Researcher: The target is ZapA, a bacterial cell division protein, with this sequence: MKSIKIKIYNREYNIKTDADEEYIHSLASFLEQRLKENTSQVIDLNIPYPLLLAVFKIADDFFRTKTELEEFKKRAEDRSKQLVQILDDALKNGDSRSAAPSEVSKPARQPGDQQEELFK

The starting binder is a nanobody, numbered sequentially rather than by an antibody scheme: QVQLVESGGGLVQAGGSLRLSCAASGYPFGFLRMGWYRQAPGKERELVAGIKITDGSTYYADSVKGRFTISRDNAKNTVYLQMNSLKPEDTAVYYCAARIVTYYRTIYWGQGTQVTVSS

Co-folded model of the target and the binder:
């Protein structure tokens, strides 16, 4: 557990969490944007701490689910492309071994090979 | 699904400049780390520059420091790579890349844009 300081409008809050600090700042920015969309006038907002924690938990549950869905879609898309390629190869080369799947001439990005950190 | 569209590649003489653009869609922009990789023929793909969308902090490979600048435009969901003082060694396919800030480390890739620096 660590304490992460965030700012929403003009107030700072300390959030105790095991979550990544960058992710918590992304959630805070998302919440502030939602407040701006739903506030007709900018007024000093003092969010009771228990309410802030509850809203953060709801947002965290939403984005964890959303990310899991995106990852599932990516895997499903990759499997579908792989299956189509296998069927295409079999149909084109039913009597020949000259077009084995290993003849992919473009080294496309392979999903599992790209797990490295974007930077640092 | 995260989608990345690059533009701005081309042919340029050594010492010249190019600006690459990458528009992101399909996921909230503020949850992304974005960057550029490049791959020259016969070489491994390498990270050139990166940016955290949350706070704008940047990373550069040593080979491009002082010549390349990565930036973001949050209103357009776009990152840019300004490439100055280009050298023939910068010739490569440049790929926009993104990661969602989460427990998963999947990298999403653009289609790539060719940059050719003639001597």

Where is the site?

Modeller: It spans two helical stretches of ZapA, around E22 to F30 and D60 to K74, and a loop from D113 to K120. All structures and binding effects here are computed, not measured, and may be mistaken.

Researcher: What is the expected outcome of Y59W, in the binder's CDR2?

Modeller: Probably unchanged binding. The larger ring trades target F119 for L118, plausibly one hydrophobic contact for another. Binder R33, R99 and R105 lose their salt bridges to target E117 without evident cost. The starting design remains the running best.

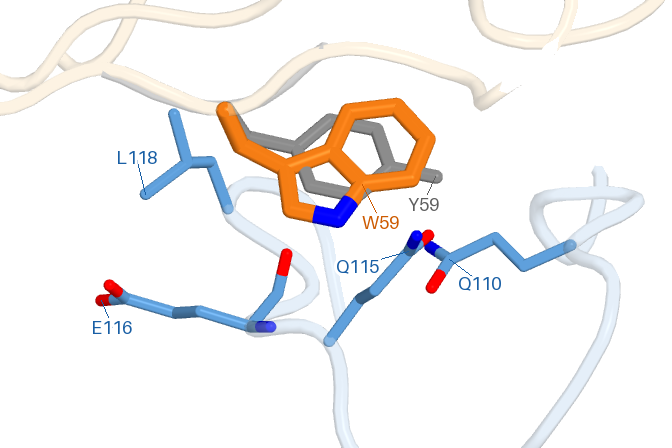
Y59W near target E116 and L118, with the old side chain gray, the new one orange and target residues blue. Throughout, dashed lines are the polar contacts of just the one model drawn; the discussion ignores those that don't recur across predictions.

Researcher: Do V101Y and I107L together, in CDR3, weaken the interaction?

Modeller: Yes, it is predicted to weaken. Binder V101 rests against target E22 and Y23, and I107 against E116. The variant has no reliable pose, so I cannot trace the loss to either mutation. The pair is dropped.

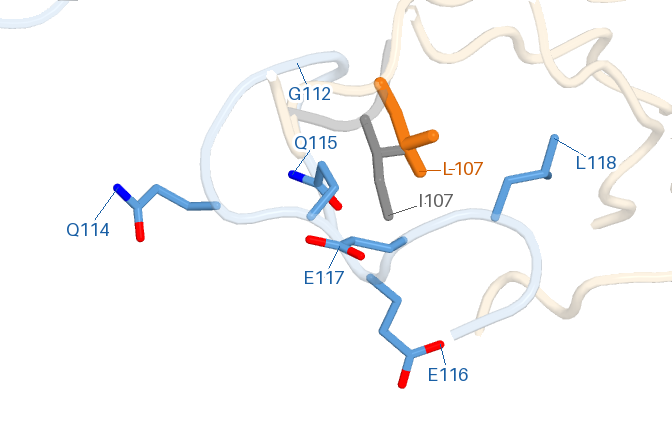
I107L near target E116, E117 and L118.

Researcher: Y27F in CDR1 plus T102N in CDR3 would impair recognition. True?

Modeller: Not true; predicted recognition improves. Without its hydroxyl, binder residue 27 loses a hydrogen bond to target T67, and its ring lies against K66 and T67 instead of K66 and E70. Binder N102 only grazes T67, where threonine packed. These contacts don't explain the gain or apportion credit. Both mutations enter the running best.

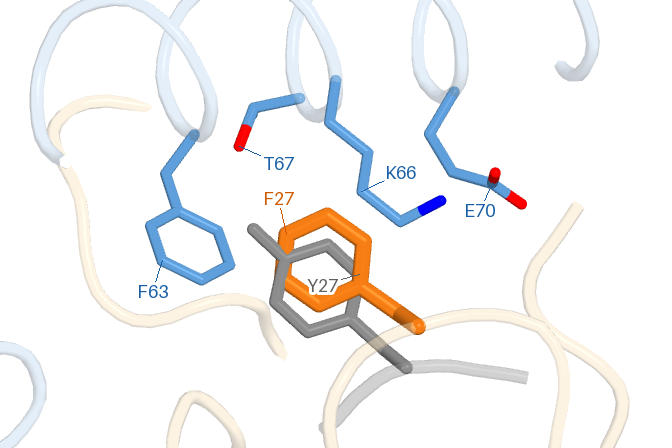
Y27F among target F63, K66, T67 and E70.

Researcher: Is R33K, in CDR1, a stronger binder, a weaker one or no change?

Modeller: Much weaker, by prediction, and it is rejected. Binder R33 lies against target E22 and F119 and forms a salt bridge with E22. Lysine keeps the charge but yields no dependable pose, suggesting that arginine's reach or flat guanidinium group matters.

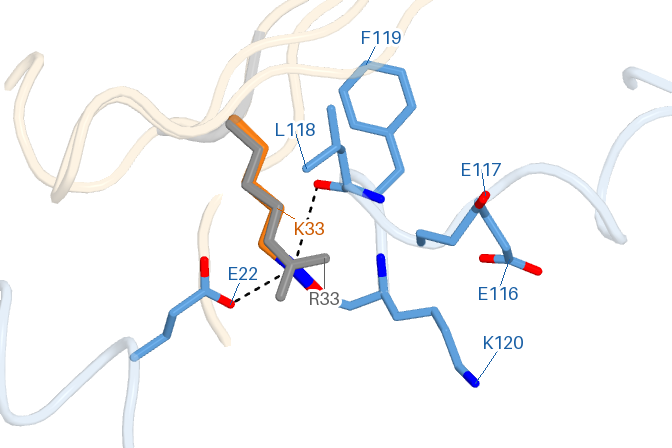
R33K near target E22 and F119.

Researcher: What's the likely effect of T54I, in CDR2?

Modeller: Likely no real change in binding. Threonine contacts target E22, while isoleucine meets H25 and S26. Binder F27 gains target F63, but binder P28, I100 and Y108 lose contacts along that helix, perhaps cancelling any benefit. The running best stands.

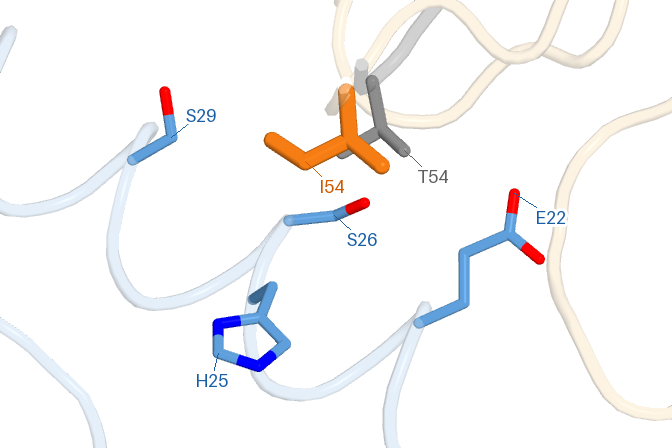
T54I beside target E22, H25 and S26.

Researcher: Which binds more tightly, F31D in CDR1 or the running best?

Modeller: The running best, by a wide predicted margin, so it stays. Binder F31 nestles among target Y23, S26, L27, F30 and F63. Aspartate gives no trustworthy pose, presumably because a small, charged group suits this largely hydrophobic patch poorly.

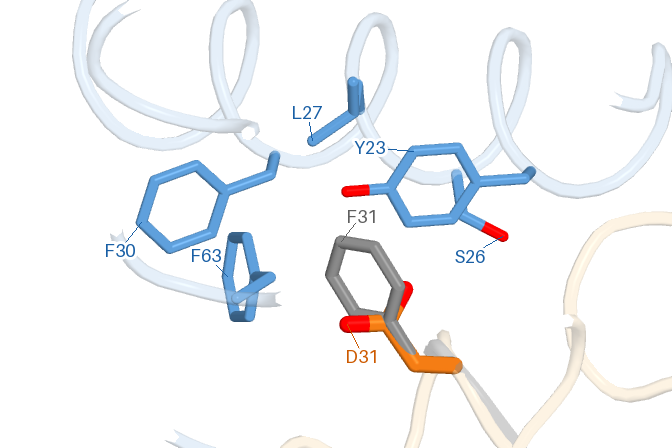
F31D laid onto the earlier pose, among target Y23, L27, F30 and F63.

Researcher: What outcome is expected for T106G, in CDR3?

Modeller: Probably diminished binding. Binder T106 hydrogen-bonds to target E71 and touches K74. Glycine makes no lasting contact, and binder Y108 also loses its bond to E71. New contacts from binder N102 and Y103 apparently cannot compensate, so threonine stays.

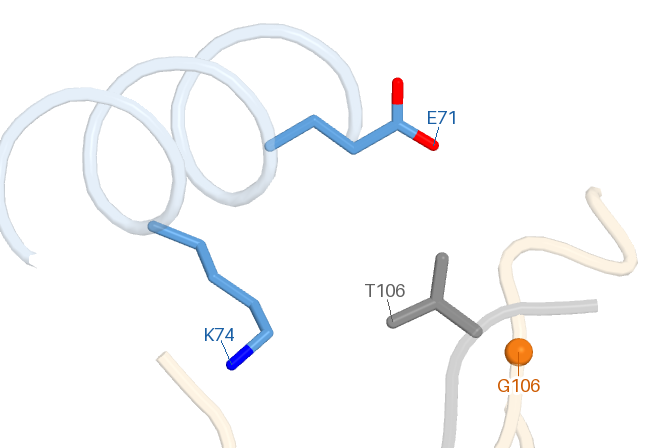
T106G near target E71 and K74.

Researcher: Do P28K and R33K together, in CDR1, weaken the interaction?

Modeller: Yes, severely in the prediction, and neither is kept. Binder P28 sits against target F63 and K66, and R33 pairs with E22, but the variant cannot be placed confidently. R33K alone already does great damage, so this says little about P28K.

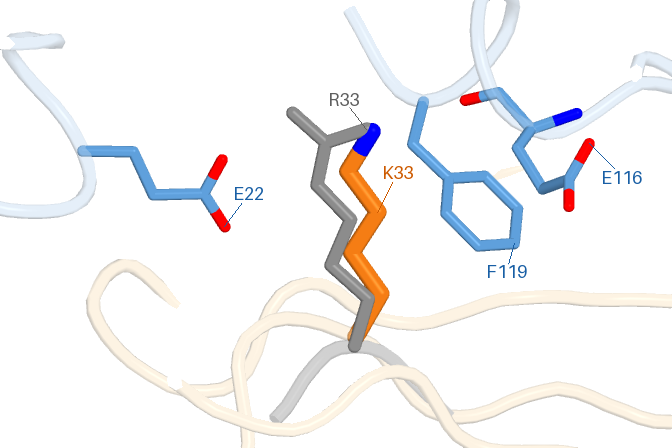
R33K laid onto the earlier pose, near target E22 and F119.

Researcher: R33M would impair recognition. True?

Modeller: True, predicted recognition falls sharply, with no credible pose. Methionine is long and flexible but cannot form the salt bridge to target E22, which may explain the loss. Arginine stays.

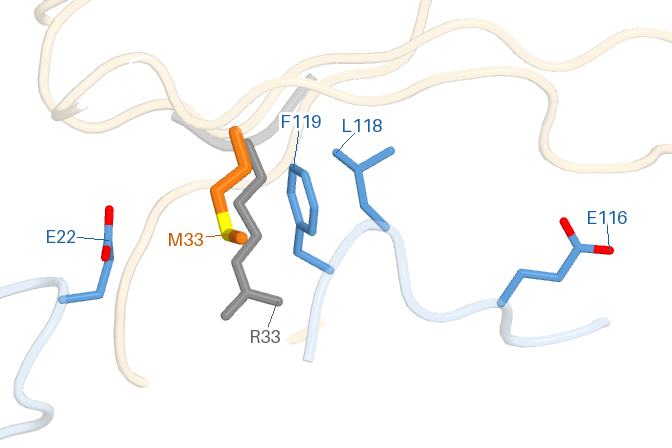
R33M near target E22, L118 and F119.

Researcher: How would you sort R33F: stronger, weaker or no change?

Modeller: A far weaker predicted binder, also rejected. A ring might in principle stack with target F119, but it offers E22 no charge, and no convincing pose emerges. Neither charge alone nor hydrophobic bulk seems to replace arginine.

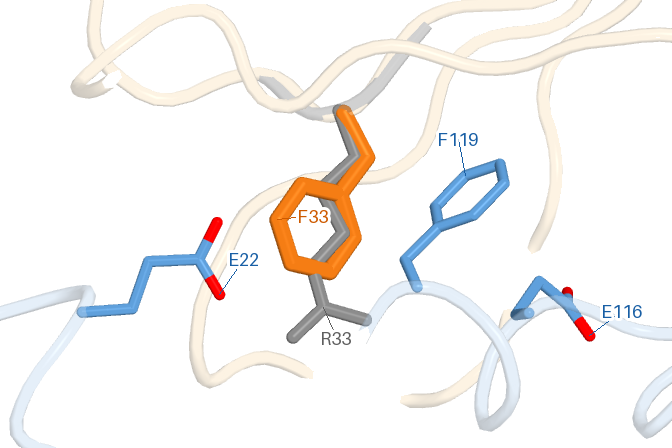
R33F laid onto the earlier pose, near target E22 and F119.

Researcher: What is N102W, in CDR3, likely to do?

Modeller: Likely a loss in binding. Asparagine only brushes target T67, whereas tryptophan reaches Y23, F63 and R64. However, the pose shifts: binder V2 loses its backbone hydrogen bond to target E70, F27 leaves T67, and P28 leaves K66. The bulk seems to displace contacts worth more than it adds, so N102 remains.

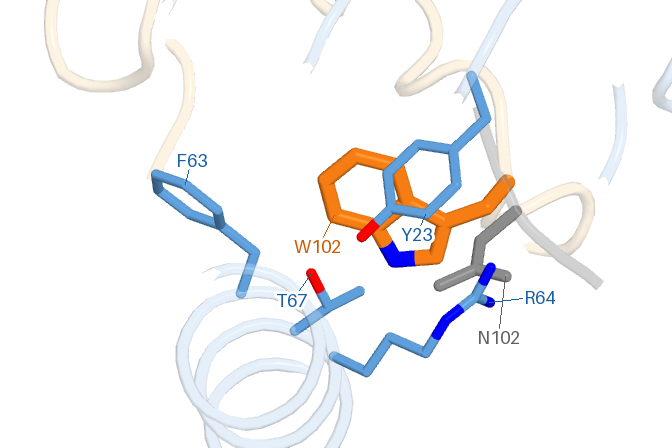
N102W among target Y23, F63, R64 and T67.

Researcher: Which binds more tightly, I107L alone or the running best?

Modeller: The I107L variant is predicted to, and becomes the running best. Leucine keeps the contact with target E116 and adds L118, its different branching apparently reaching that hydrophobic neighbour. This points to V101Y as the trouble in the earlier pair, although the background has since changed.

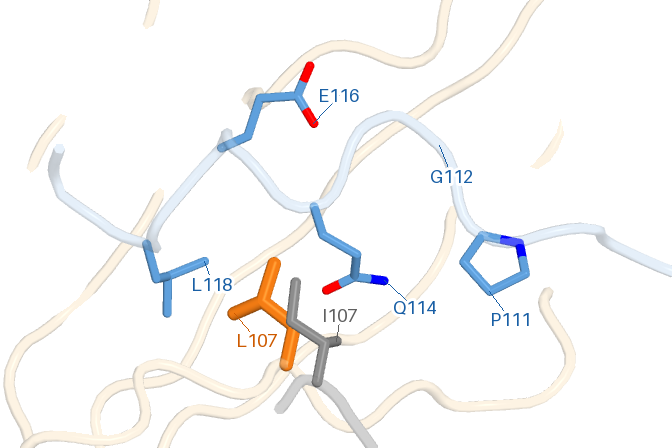
I107L beside target E116 and L118.

Researcher: What do you expect from Y108T, in CDR3?

Modeller: Probably reduced binding. Binder Y108 leans on target K74, while the shorter threonine holds no steady contact. The pose moves, and despite gains elsewhere, binder Q1 and V2 lose hydrogen bonds to target E77 and E70. The ring may brace this edge of the interface, and it is retained.

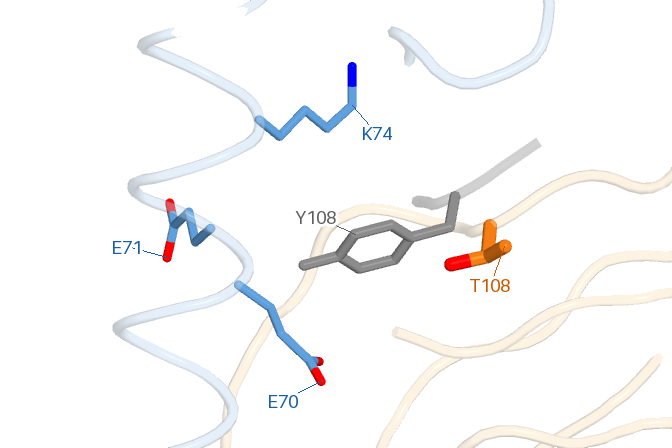
Y108T near target E70, E71 and K74.

Researcher: Does T54I weaken the interaction now that the binder carries L107?

Modeller: No, the predicted interaction tightens, and T54I joins the running best. Residue 54 moves from target E22 and S26 to H25 and S26. Binder R33 and framework L47 gain target L118, and binder N102 gains Y23. Isoleucine touches the same residues as when it made no difference, so its value seems to depend on the surrounding design.

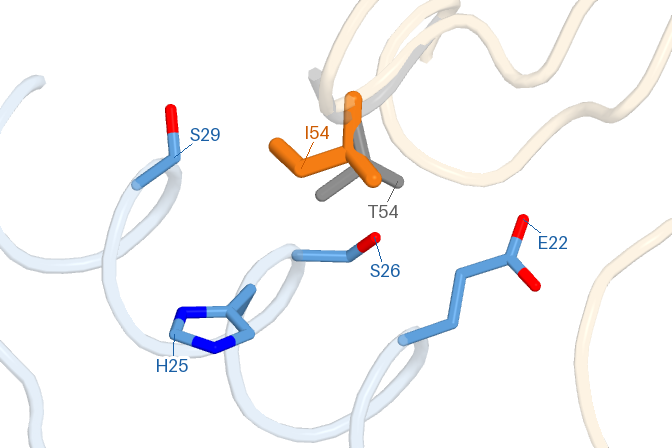
T54I beside target E22, H25 and S26.

Researcher: R33Y in CDR1 with V101N in CDR3 would impair recognition. True?

Modeller: True, the predicted loss is large, and both are discarded. Binder R33 now hydrogen-bonds to the backbone of target L118 besides pairing with E22, while V101 touches E22 and Y23. No reliable pose remains. Losing arginine could suffice, so V101N cannot be judged separately.

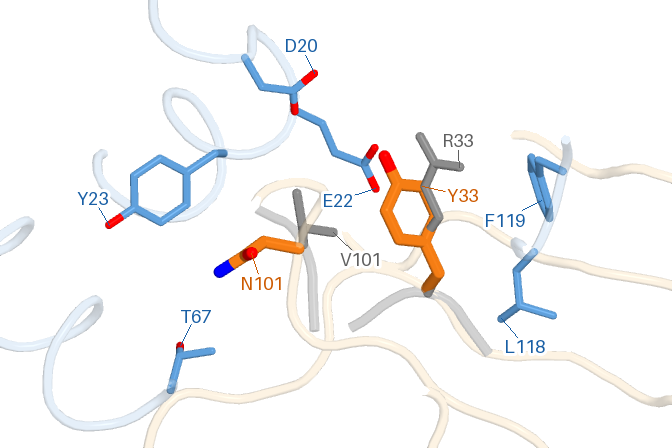
R33Y and V101N laid onto the earlier pose, near target E22, Y23, L118 and F119.

Researcher: Where does F27W, in CDR1, fall: stronger, weaker or no change?

Modeller: Weaker, as modelled. Tryptophan keeps phenylalanine's contacts with target F63 and K66 but loses E70. Binder Q1 and V2 also lose their backbone hydrogen bonds to E70, and Q1 its bond to E77. The larger ring may crowd the binder's N-terminus, so F27 stays.

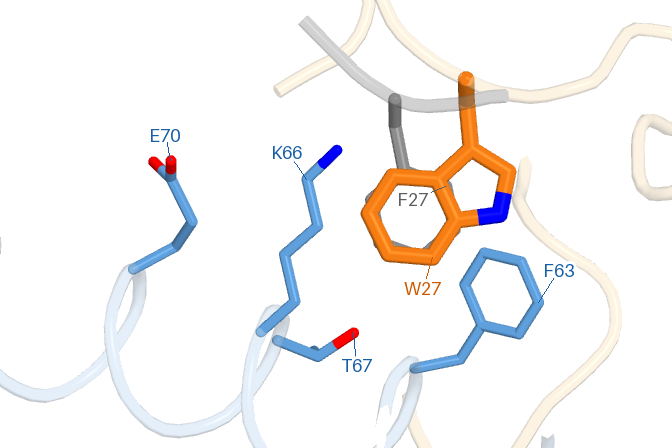
F27W among target F63, K66 and E70.

Researcher: What's the likely effect of R105W, in CDR3?

Modeller: Likely a large loss in binding. Binder R105 lies against target E117, whereas tryptophan scarcely reaches E116, and binder V2, I100 and Y103 lose contacts too. A positive charge may suit this acidic loop, though the running best shows no salt bridge there. R105 is kept.

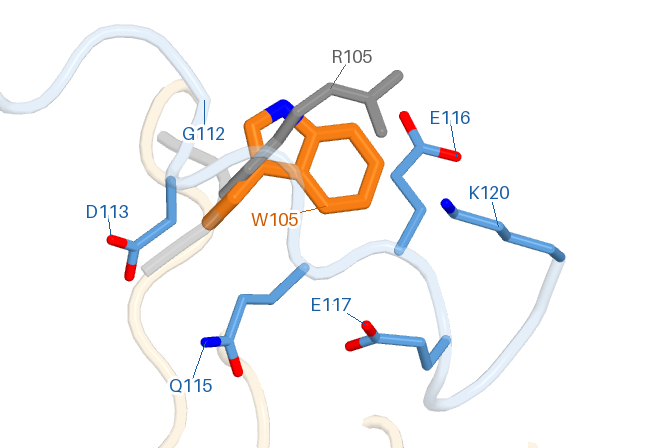
R105W near target E116 and E117.

Researcher: Compare Y104G, in CDR3, with the running best. Which binds more tightly?

Modeller: The Y104G variant, according to the prediction, so it is adopted. Tyrosine lies across target T67, E68 and E71, while glycine only skims T67 and E71. Yet the backbones of binder R105 and T106 now hydrogen-bond to target E71, and binder Y103 gains D60 while losing a bond to Y23. Removing the ring may let the loop settle against the helix.

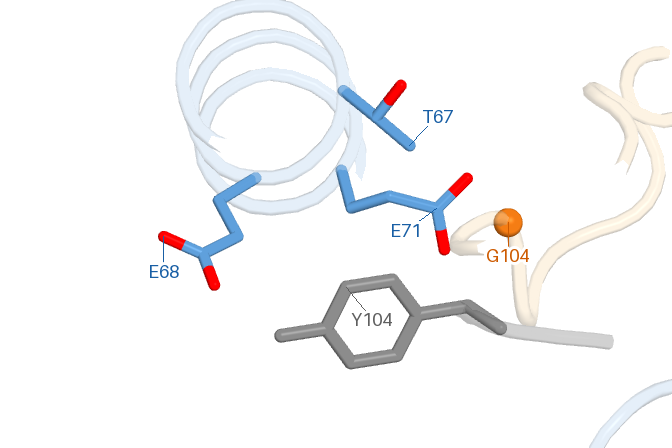
Y104G beside target T67, E68 and E71.

Researcher: Which design is best overall?

Modeller: That one, carrying Y27F, T54I, T102N, Y104G and I107L. It has a confidently modelled interface and is predicted to bind far better than the start.

Its sequence is: QVQLVESGGGLVQAGGSLRLSCAASGFPFGFLRMGWYRQAPGKERELVAGIKIIDGSTYYADSVKGRFTISRDNAKNTVYLQMNSLKPEDTAVYYCAARIVNYGRTLYWGQGTQVTVSS

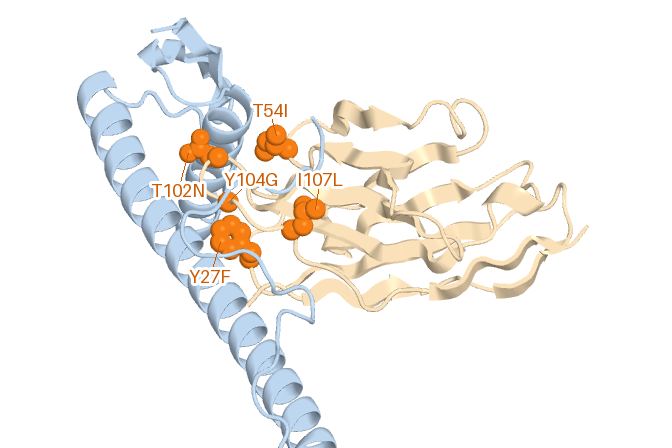
The final complex, with the target pale blue, the binder pale orange and side chains that differ from the start as orange spheres.

Researcher: What does this target want from a binder?

Modeller: The predictions favor an aromatic ring at binder position 31, in the patch formed by target Y23, L27, F30 and F63, and arginine at 33, between target E22 and F119. Arginine at 105, near the acidic loop, matters greatly too.

Along the target helix carrying E71 and K74, they favor a hydrogen-bonding threonine at binder 106 and tyrosine at 108, with glycine at 104 apparently letting the backbone approach. Binder L107 adds hydrophobic contact with target L118, and in that background I54 suits target H25 and S26. Binder F27 and N102 are supported as a pair.

They argue against replacing either arginine, putting aspartate at 31, shrinking 106 or 108, or placing tryptophan at 27 or 102, where added bulk seems to cost neighbouring contacts.